Nanobody edits at a loop tyrosine of ribosomal protein mL53

A tyrosine in a loop marks the site studied here on large ribosomal subunit protein mL53 from Unionidae, with strand valines and a helix nearby. The binder is a 121-residue nanobody. All structures and outcomes reflect a prediction model's reading of the interface, and none was measured.

Target sequence, possibly a single domain: MSLKIKQAIGTLLQTFHLRAIKNFKFSFDPYGNNTRSVRDMVFHMHSPRILQTNQNCSMKVNVMSDKSEPRIDITFVDGHKVLFKTENLTTLDILQRLKTFNAEKDPKKDENAAEAVAATKKGKIARKK

Starting nanobody: EVQLVESGGGLVQAGGSLRLSCAASGRTFSILDVGWFRQAPGKERTFVARIDLNEDSTYYADSVKGRFTISRDNAKNTVYLQMNSLKPEDTAIYYCAAAEIDRYGRISVYWGQGTQVTVSS

This is the structural model for those sequences.
Amino acid sequence: MSLKIKQAIGTLLQTFHLRAIKNFKFSFDPYGNNTRSVRDMVFHMHSPRILQTNQNCSMKVNVMSDKSEPRIDITFVDGHKVLFKTENLTTLDILQRLKTFNAEKDPKKDENAAEAVAATKKGKIARKK
Amino acid sequence: EVQLVESGGGLVQAGGSLRLSCAASGRTFSILDVGWFRQAPGKERTFVARIDLNEDSTYYADSVKGRFTISRDNAKNTVYLQMNSLKPEDTAIYYCAAAEIDRYGRISVYWGQGTQVTVSS
């Protein structure tokens, strides 16, 4: 694991929040292969710092016994559902994609909107107006 | 750390029954799942049955559904595999395994030493 990748993960985790997320469901066979990224995500999302960002977010670890493909099911507070099929996704891949969803769906989005409008054209934000 | 000890294996005639036990010690409050796996000579270890200790949900390989029942006794930190209507193809070393999550969210897997089940025709 390169130092750059570890630092990128650390940077993403420092600002990671659960404010837009209603629940996580982590499903994998811990006795099988290709579970490194889902196990890492279980570990990172259970950190006390991240859990404090939304105490209403439920976390469920579903231990599968059939060597089925590891996955993460996420329900956002707006009802949108996302599935990560994590077999071929790294921890960094998953965190980067979650950061995008979190930014779009953050209930505190208005507090951050001035930065987004000033810095770049955000098609999603601009089009809704 | 979790330690697992299997017992209850032996020799039985086809159509007979055995009850396997998996006794757990150590950090048993952090165990999410206990499973039974089996390995016939020259073959891969394969899934047999699993119990999710948070929801008491049970899961079985198709080859054992209706014949095997997994259950637990929380007071004894023990998981059982009741094996009925045994067939010669059930002959294998049976392993108990447990998945735990620690206070930091780390998932670890522990295996027992195995117990031999031999089903004669």

Residues are numbered sequentially along each chain, not by an antibody scheme. Initially, target Tyr31 meets binder Asp33, Phe37, Ala97, Ala99 and Val109. CDR1 lies against target Val63, CDR2 reaches Lys60, Met64 and Ser65, and CDR3 extends to Phe28, Val61 and the helix bearing Arg39 and Phe43. Each mutant edits the nanobody and is compared with the parent, the best design up to that point.

Ile101→Leu in CDR3 is predicted to stabilize the complex. Both side chains rest on target Val61, and binder Tyr104 loses its contact with target Phe43. The contacts show no obvious gain, though leucine's different branching may fit the valine better. This mutant becomes the parent.

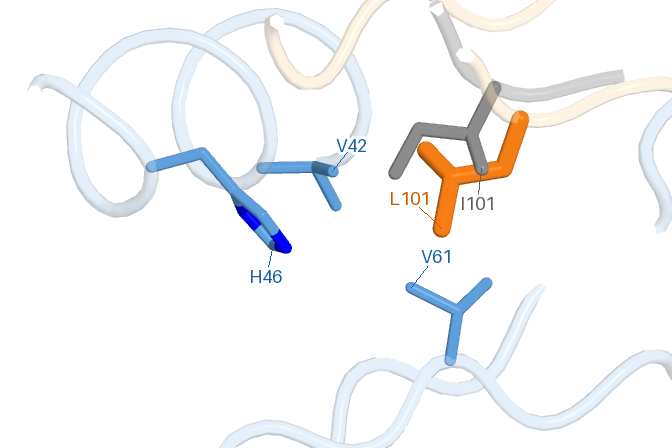
Ile101→Leu near target Val42, His46 and Val61, with the old side chain gray, the new one orange and target residues blue. Throughout, dashed lines are the polar contacts of just the one model drawn; the text follows the consensus of the predictions, so the two can differ.

With Arg50→Leu in CDR2, the modelled interface deteriorates sharply. The parent's arginine forms a salt bridge with target Asp29, lies against Tyr31 and hydrogen-bonds to the Met64 backbone. Leucine can make neither polar interaction, which may explain why the mutant has no reliable placement on the target.

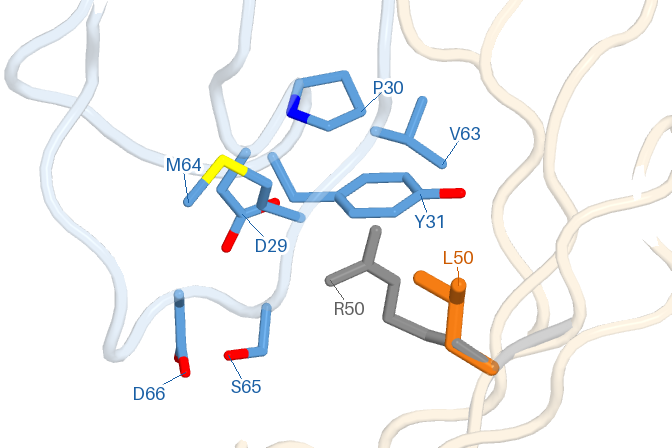
Arg50→Leu, overlaid on the parent's pose, near target Asp29, Tyr31 and Met64.

Glu55→Asp, also in CDR2, is predicted to bind more tightly. The shorter acid gives up a salt bridge with target Lys60 and finds no lasting partner. Binder framework residues Phe47 and Trp111 gain contacts with target Ser65 and Tyr31, respectively, while binder Asp33 stops packing on Tyr31 and Arg50 loses its bond to Met64. A small resettling of the nanobody may outweigh these losses. The edit is carried forward.

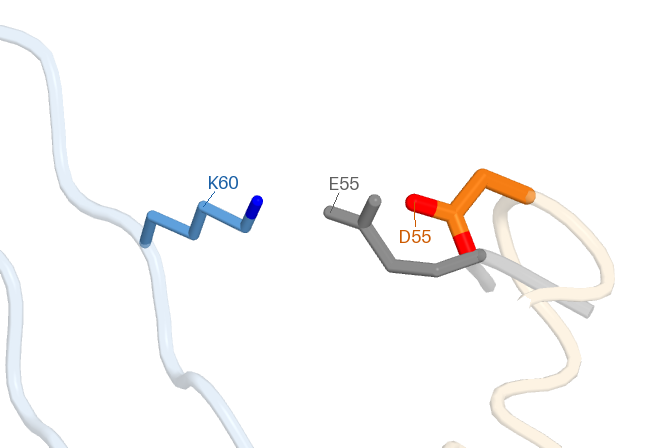
Glu55→Asp beside target Lys60.

Ala97→Leu at the base of CDR3 is predicted to destabilize the complex severely. Alanine sits directly against target Tyr31, and the leucine mutant cannot be docked with confidence. The larger side chain probably takes space that the ring needs.

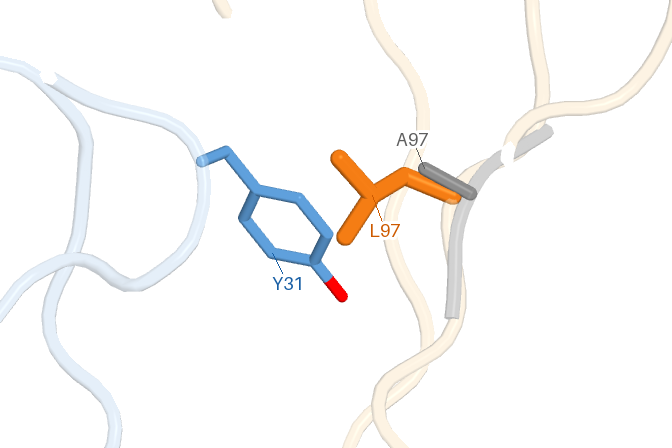
Ala97→Leu, overlaid on the parent's pose, beside target Tyr31.

Ile107→Gln in CDR3 is predicted to bind far more weakly, and its orientation is uncertain. Isoleucine contacts target Phe28 and Arg39. A polar amide is plausibly a poor substitute for branched hydrocarbon against the phenyl ring.

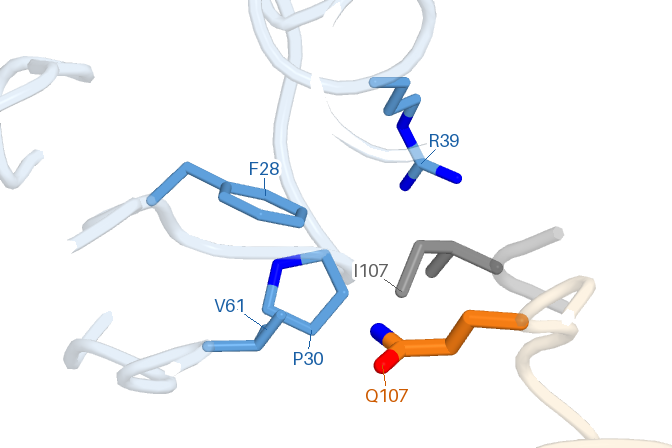
Ile107→Gln, overlaid on the parent's pose, near target Phe28 and Arg39.

Leu101→Asn makes the modelled interface deteriorate greatly, leaving no dependable pose. Asparagine resembles leucine in shape, but the side chain of target Val61 offers its amide no hydrogen bonds. Since both isoleucine and leucine hold this contact, the position appears to need a hydrophobic residue.

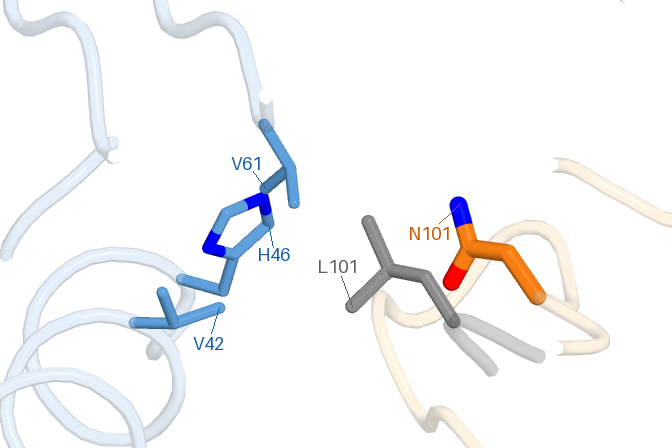
Leu101→Asn, overlaid on the parent's pose, near target Val42, His46 and Val61.

For Val109→Leu in CDR3, the prediction is much weaker binding. Valine nestles against target Pro30 and Tyr31, whereas the mutant has no well-defined position. Because both residues are hydrophobic, the likely cause is leucine's extra length or different branching.

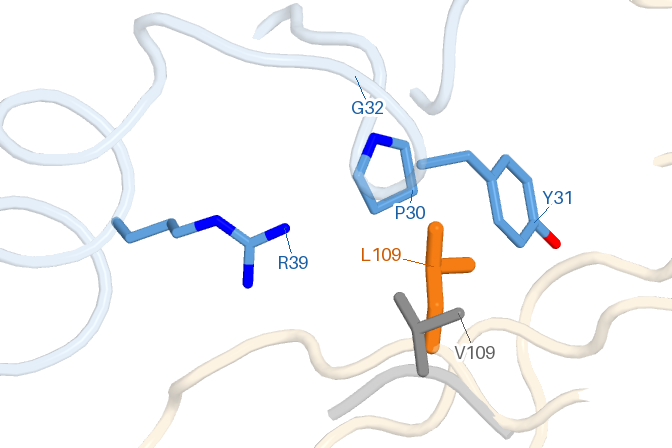
Val109→Leu, overlaid on the parent's pose, near target Pro30 and Tyr31.

Gly105→Arg in CDR3 is predicted to destabilize the complex strongly, with no convincing arrangement of the chains. Glycine only grazes target Val42, Phe43 and His46. Arginine may crowd this helix, or the loop may need a backbone conformation that favors glycine.

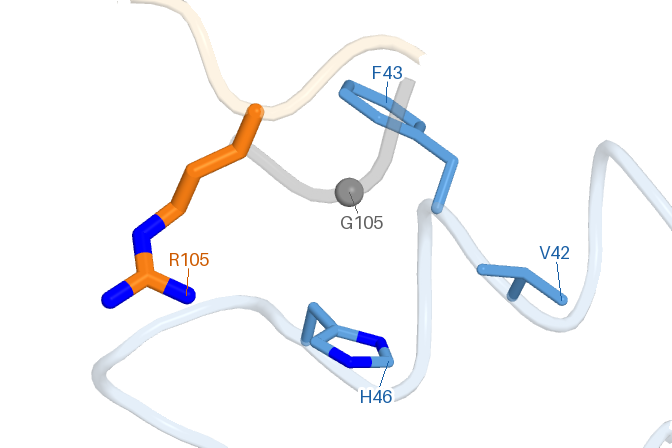
Gly105→Arg, overlaid on the parent's pose, near target Val42, Phe43 and His46.

Asp33→Lys/Arg50→Trp, spanning CDR1 and CDR2, is predicted to bind much more weakly and yields no trustworthy pose. In the parent, Asp33 hydrogen-bonds to target Tyr31 and touches Val63, while Arg50 now lies against Val63 and bonds to its backbone. Lysine removes a side-chain hydrogen-bond acceptor, and tryptophan replaces a flexible cation with a rigid ring. Either could be responsible.

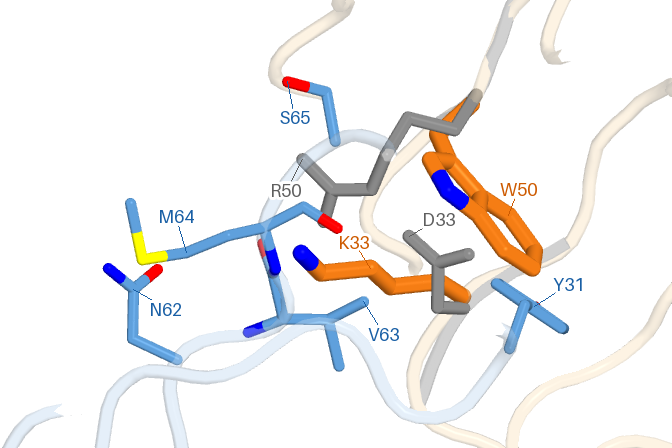
Asp33→Lys/Arg50→Trp, overlaid on the parent's pose, near target Tyr31 and Val63.

With Leu32→Ile/Leu53→Gly, the modelled interface improves. In CDR1, leucine touches target Val61 and Val63, whereas isoleucine keeps only Val63, and neighboring Asp33 regains its packing on target Tyr31. Position 53 in CDR2 makes no persistent target contact before or after. CDR1 may sit more snugly, but the separate contributions are unknown. Both edits enter the parent.

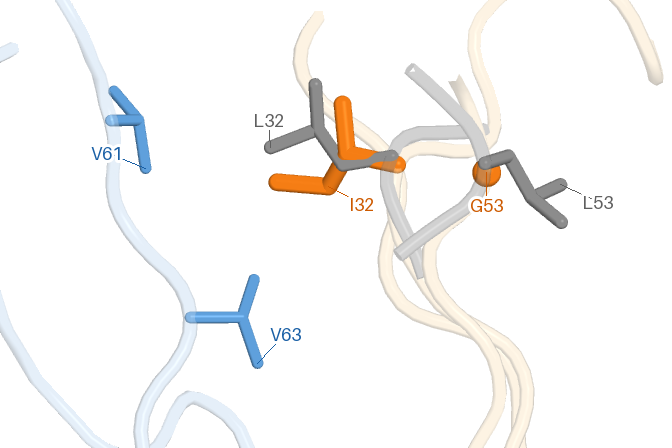
Leu32→Ile/Leu53→Gly with target Val61 and Val63.

Ile32→Tyr/Ala99→Gly is predicted to destabilize the complex greatly, and the docking becomes unreliable. Binder Ile32 rests on target Val63, while Ala99 in CDR3 fits against Pro30 and Tyr31 and makes a backbone hydrogen bond with the latter. Tyrosine may be too bulky, and glycine removes a packing methyl group and loosens the backbone. The two effects cannot be separated here.

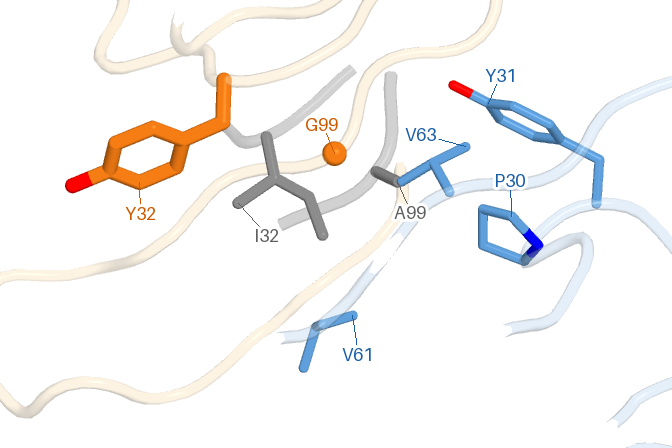
Ile32→Tyr/Ala99→Gly, overlaid on the parent's pose, near target Pro30, Tyr31 and Val63.

Arg50→Phe is predicted to bind far more weakly, without a settled pose. The parent's arginine contacts target Val63 and Ser65 and hydrogen-bonds to the Val63 backbone. Phenylalanine, like leucine, has no side-chain donor, suggesting that hydrophobic packing alone is insufficient here.

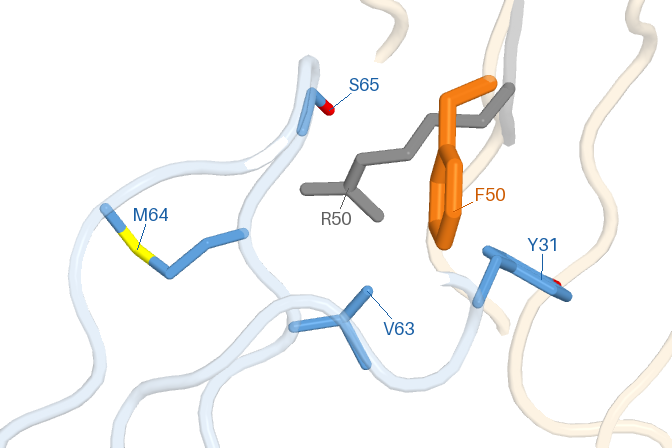
Arg50→Phe, overlaid on the parent's pose, near target Val63, Met64 and Ser65.

Phe29→Ser in CDR1 leaves predicted binding essentially unchanged. Neither residue consistently touches the target, which fits the lack of effect, although binder Ile107 loses a contact with target Val42. The parent keeps its phenylalanine.

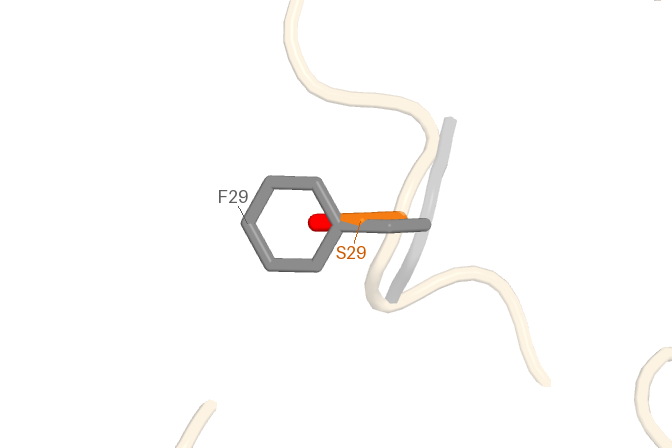
Phe29→Ser, with no target residue close enough to draw.

Ile32→Arg causes the modelled interface to deteriorate steeply. Isoleucine's contact with target Val63 gives way to an uncertain placement of the nanobody. A long, charged side chain presumably suits this nonpolar spot less well than leucine or isoleucine.

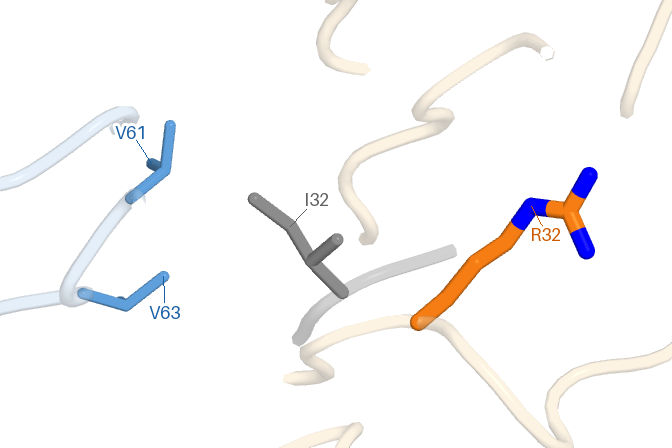
Ile32→Arg, overlaid on the parent's pose, near target Val61 and Val63.

Ile107→Phe is predicted to destabilize the complex markedly, with no credible pose. The parent's isoleucine now lies against target Phe28 and Val42. Taken with the glutamine result, this suggests that the site selects for a compact, branched shape as well as hydrophobicity.

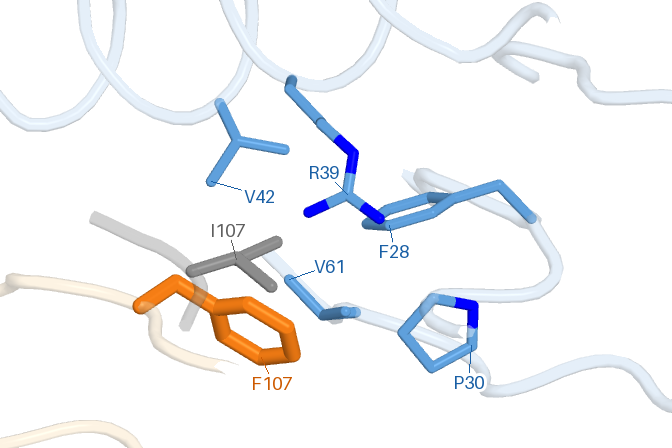
Ile107→Phe, overlaid on the parent's pose, near target Phe28 and Val42.

For Asn54→Asp in CDR2, predicted binding is much weaker and the pose is poorly defined. Asparagine has no regular partner on the target, so the contacts do not explain the result. The added negative charge beside binder Asp55 might disturb the loop.

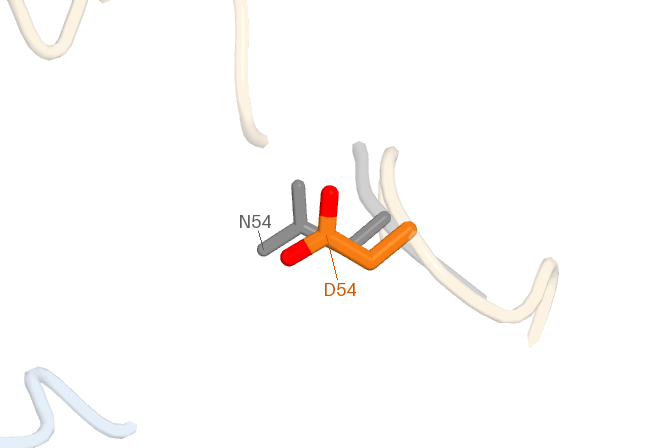
Asn54→Asp, overlaid on the parent's pose, with no target residue close enough to draw.

Gly35→Ser/Ala99→Met is predicted to destabilize the complex severely, and the nanobody adopts a different pose. In the parent, Gly35 of CDR1 just brushes target Tyr31, and Ala99 engages Pro30 and Tyr31. In the mutant, Ser35 meets target Phe43, while Met99 lies against Phe28, Arg39, Val42 and Phe43. Added bulk at either position may displace the tyrosine, and the new contacts evidently do not compensate.

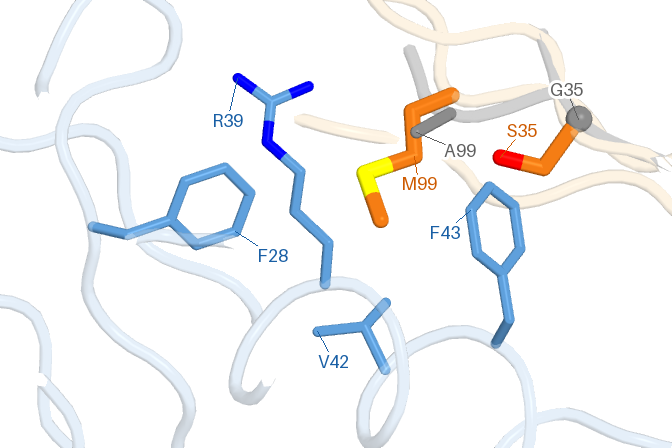
Gly35→Ser/Ala99→Met near target Phe28, Arg39, Val42 and Phe43, with the parent overlaid on the new pose.

Ala99→Phe/Ile107→Pro is predicted to bind much more weakly and cannot be placed reliably. A large ring replaces the methyl group against target Pro30 and Tyr31, while proline replaces the isoleucine against Phe28 and Val42. Crowding, a constrained CDR3 backbone or both could account for the loss.

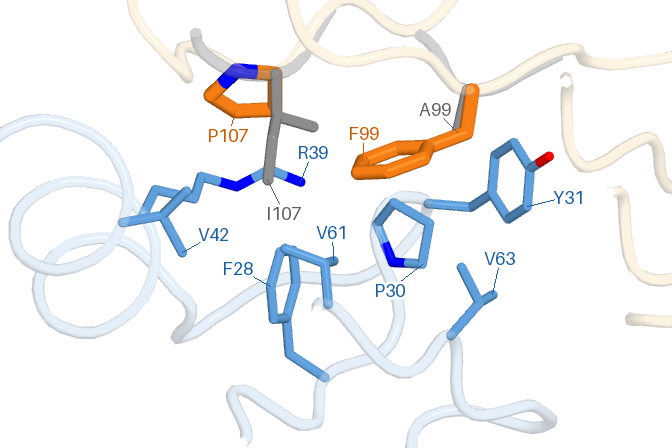
Ala99→Phe/Ile107→Pro, overlaid on the parent's pose, near target Phe28, Pro30, Tyr31 and Val42.

The best design overall carries Leu32→Ile/Leu53→Gly/Glu55→Asp/Ile101→Leu. It is predicted to bind far more tightly than the starting nanobody, with moderate confidence in the modelled interface.

Final nanobody: EVQLVESGGGLVQAGGSLRLSCAASGRTFSIIDVGWFRQAPGKERTFVARIDGNDDSTYYADSVKGRFTISRDNAKNTVYLQMNSLKPEDTAIYYCAAAELDRYGRISVYWGQGTQVTVSS

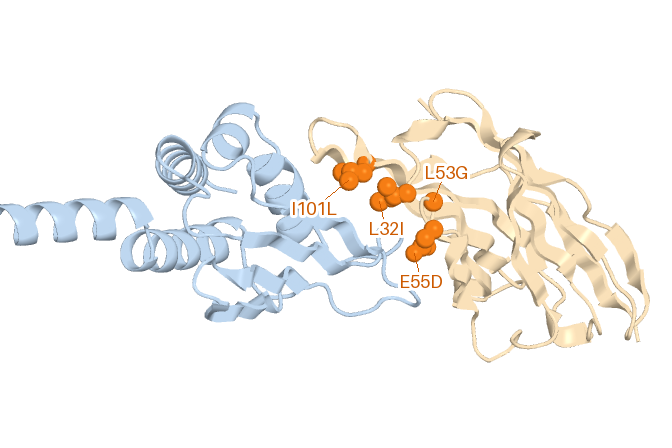
The final complex, with the target pale blue, the binder pale orange and side chains that differ from the start as orange spheres.

The predictions favor a close fit around target Pro30 and Tyr31. Binder Ala97, Ala99 and Val109 supply small nonpolar side chains there, Asp33 supplies hydrogen bonding, and framework Phe37 and Trp111 also meet the tyrosine. The evidence for keeping Asp33, Gly35 and Ala99 is less direct, since they were changed only in pairs of edits.

Beyond that loop, the models prefer branched aliphatic residues, with binder Ile32 on target Val63, Leu101 on Val61, and Ile107 on Phe28 and Val42. They also favor binder Arg50 as a donor to the target backbone and Gly105 beside the helix, where binder Arg106 contacts target Phe43. The salt bridge to target Lys60 appears dispensable. The changes to avoid, on these predictions, are extra bulk at binder positions 97, 105, 107 and 109, polar or charged groups at 32, 101 and 107, hydrophobic replacements for Arg50, and aspartate at 54.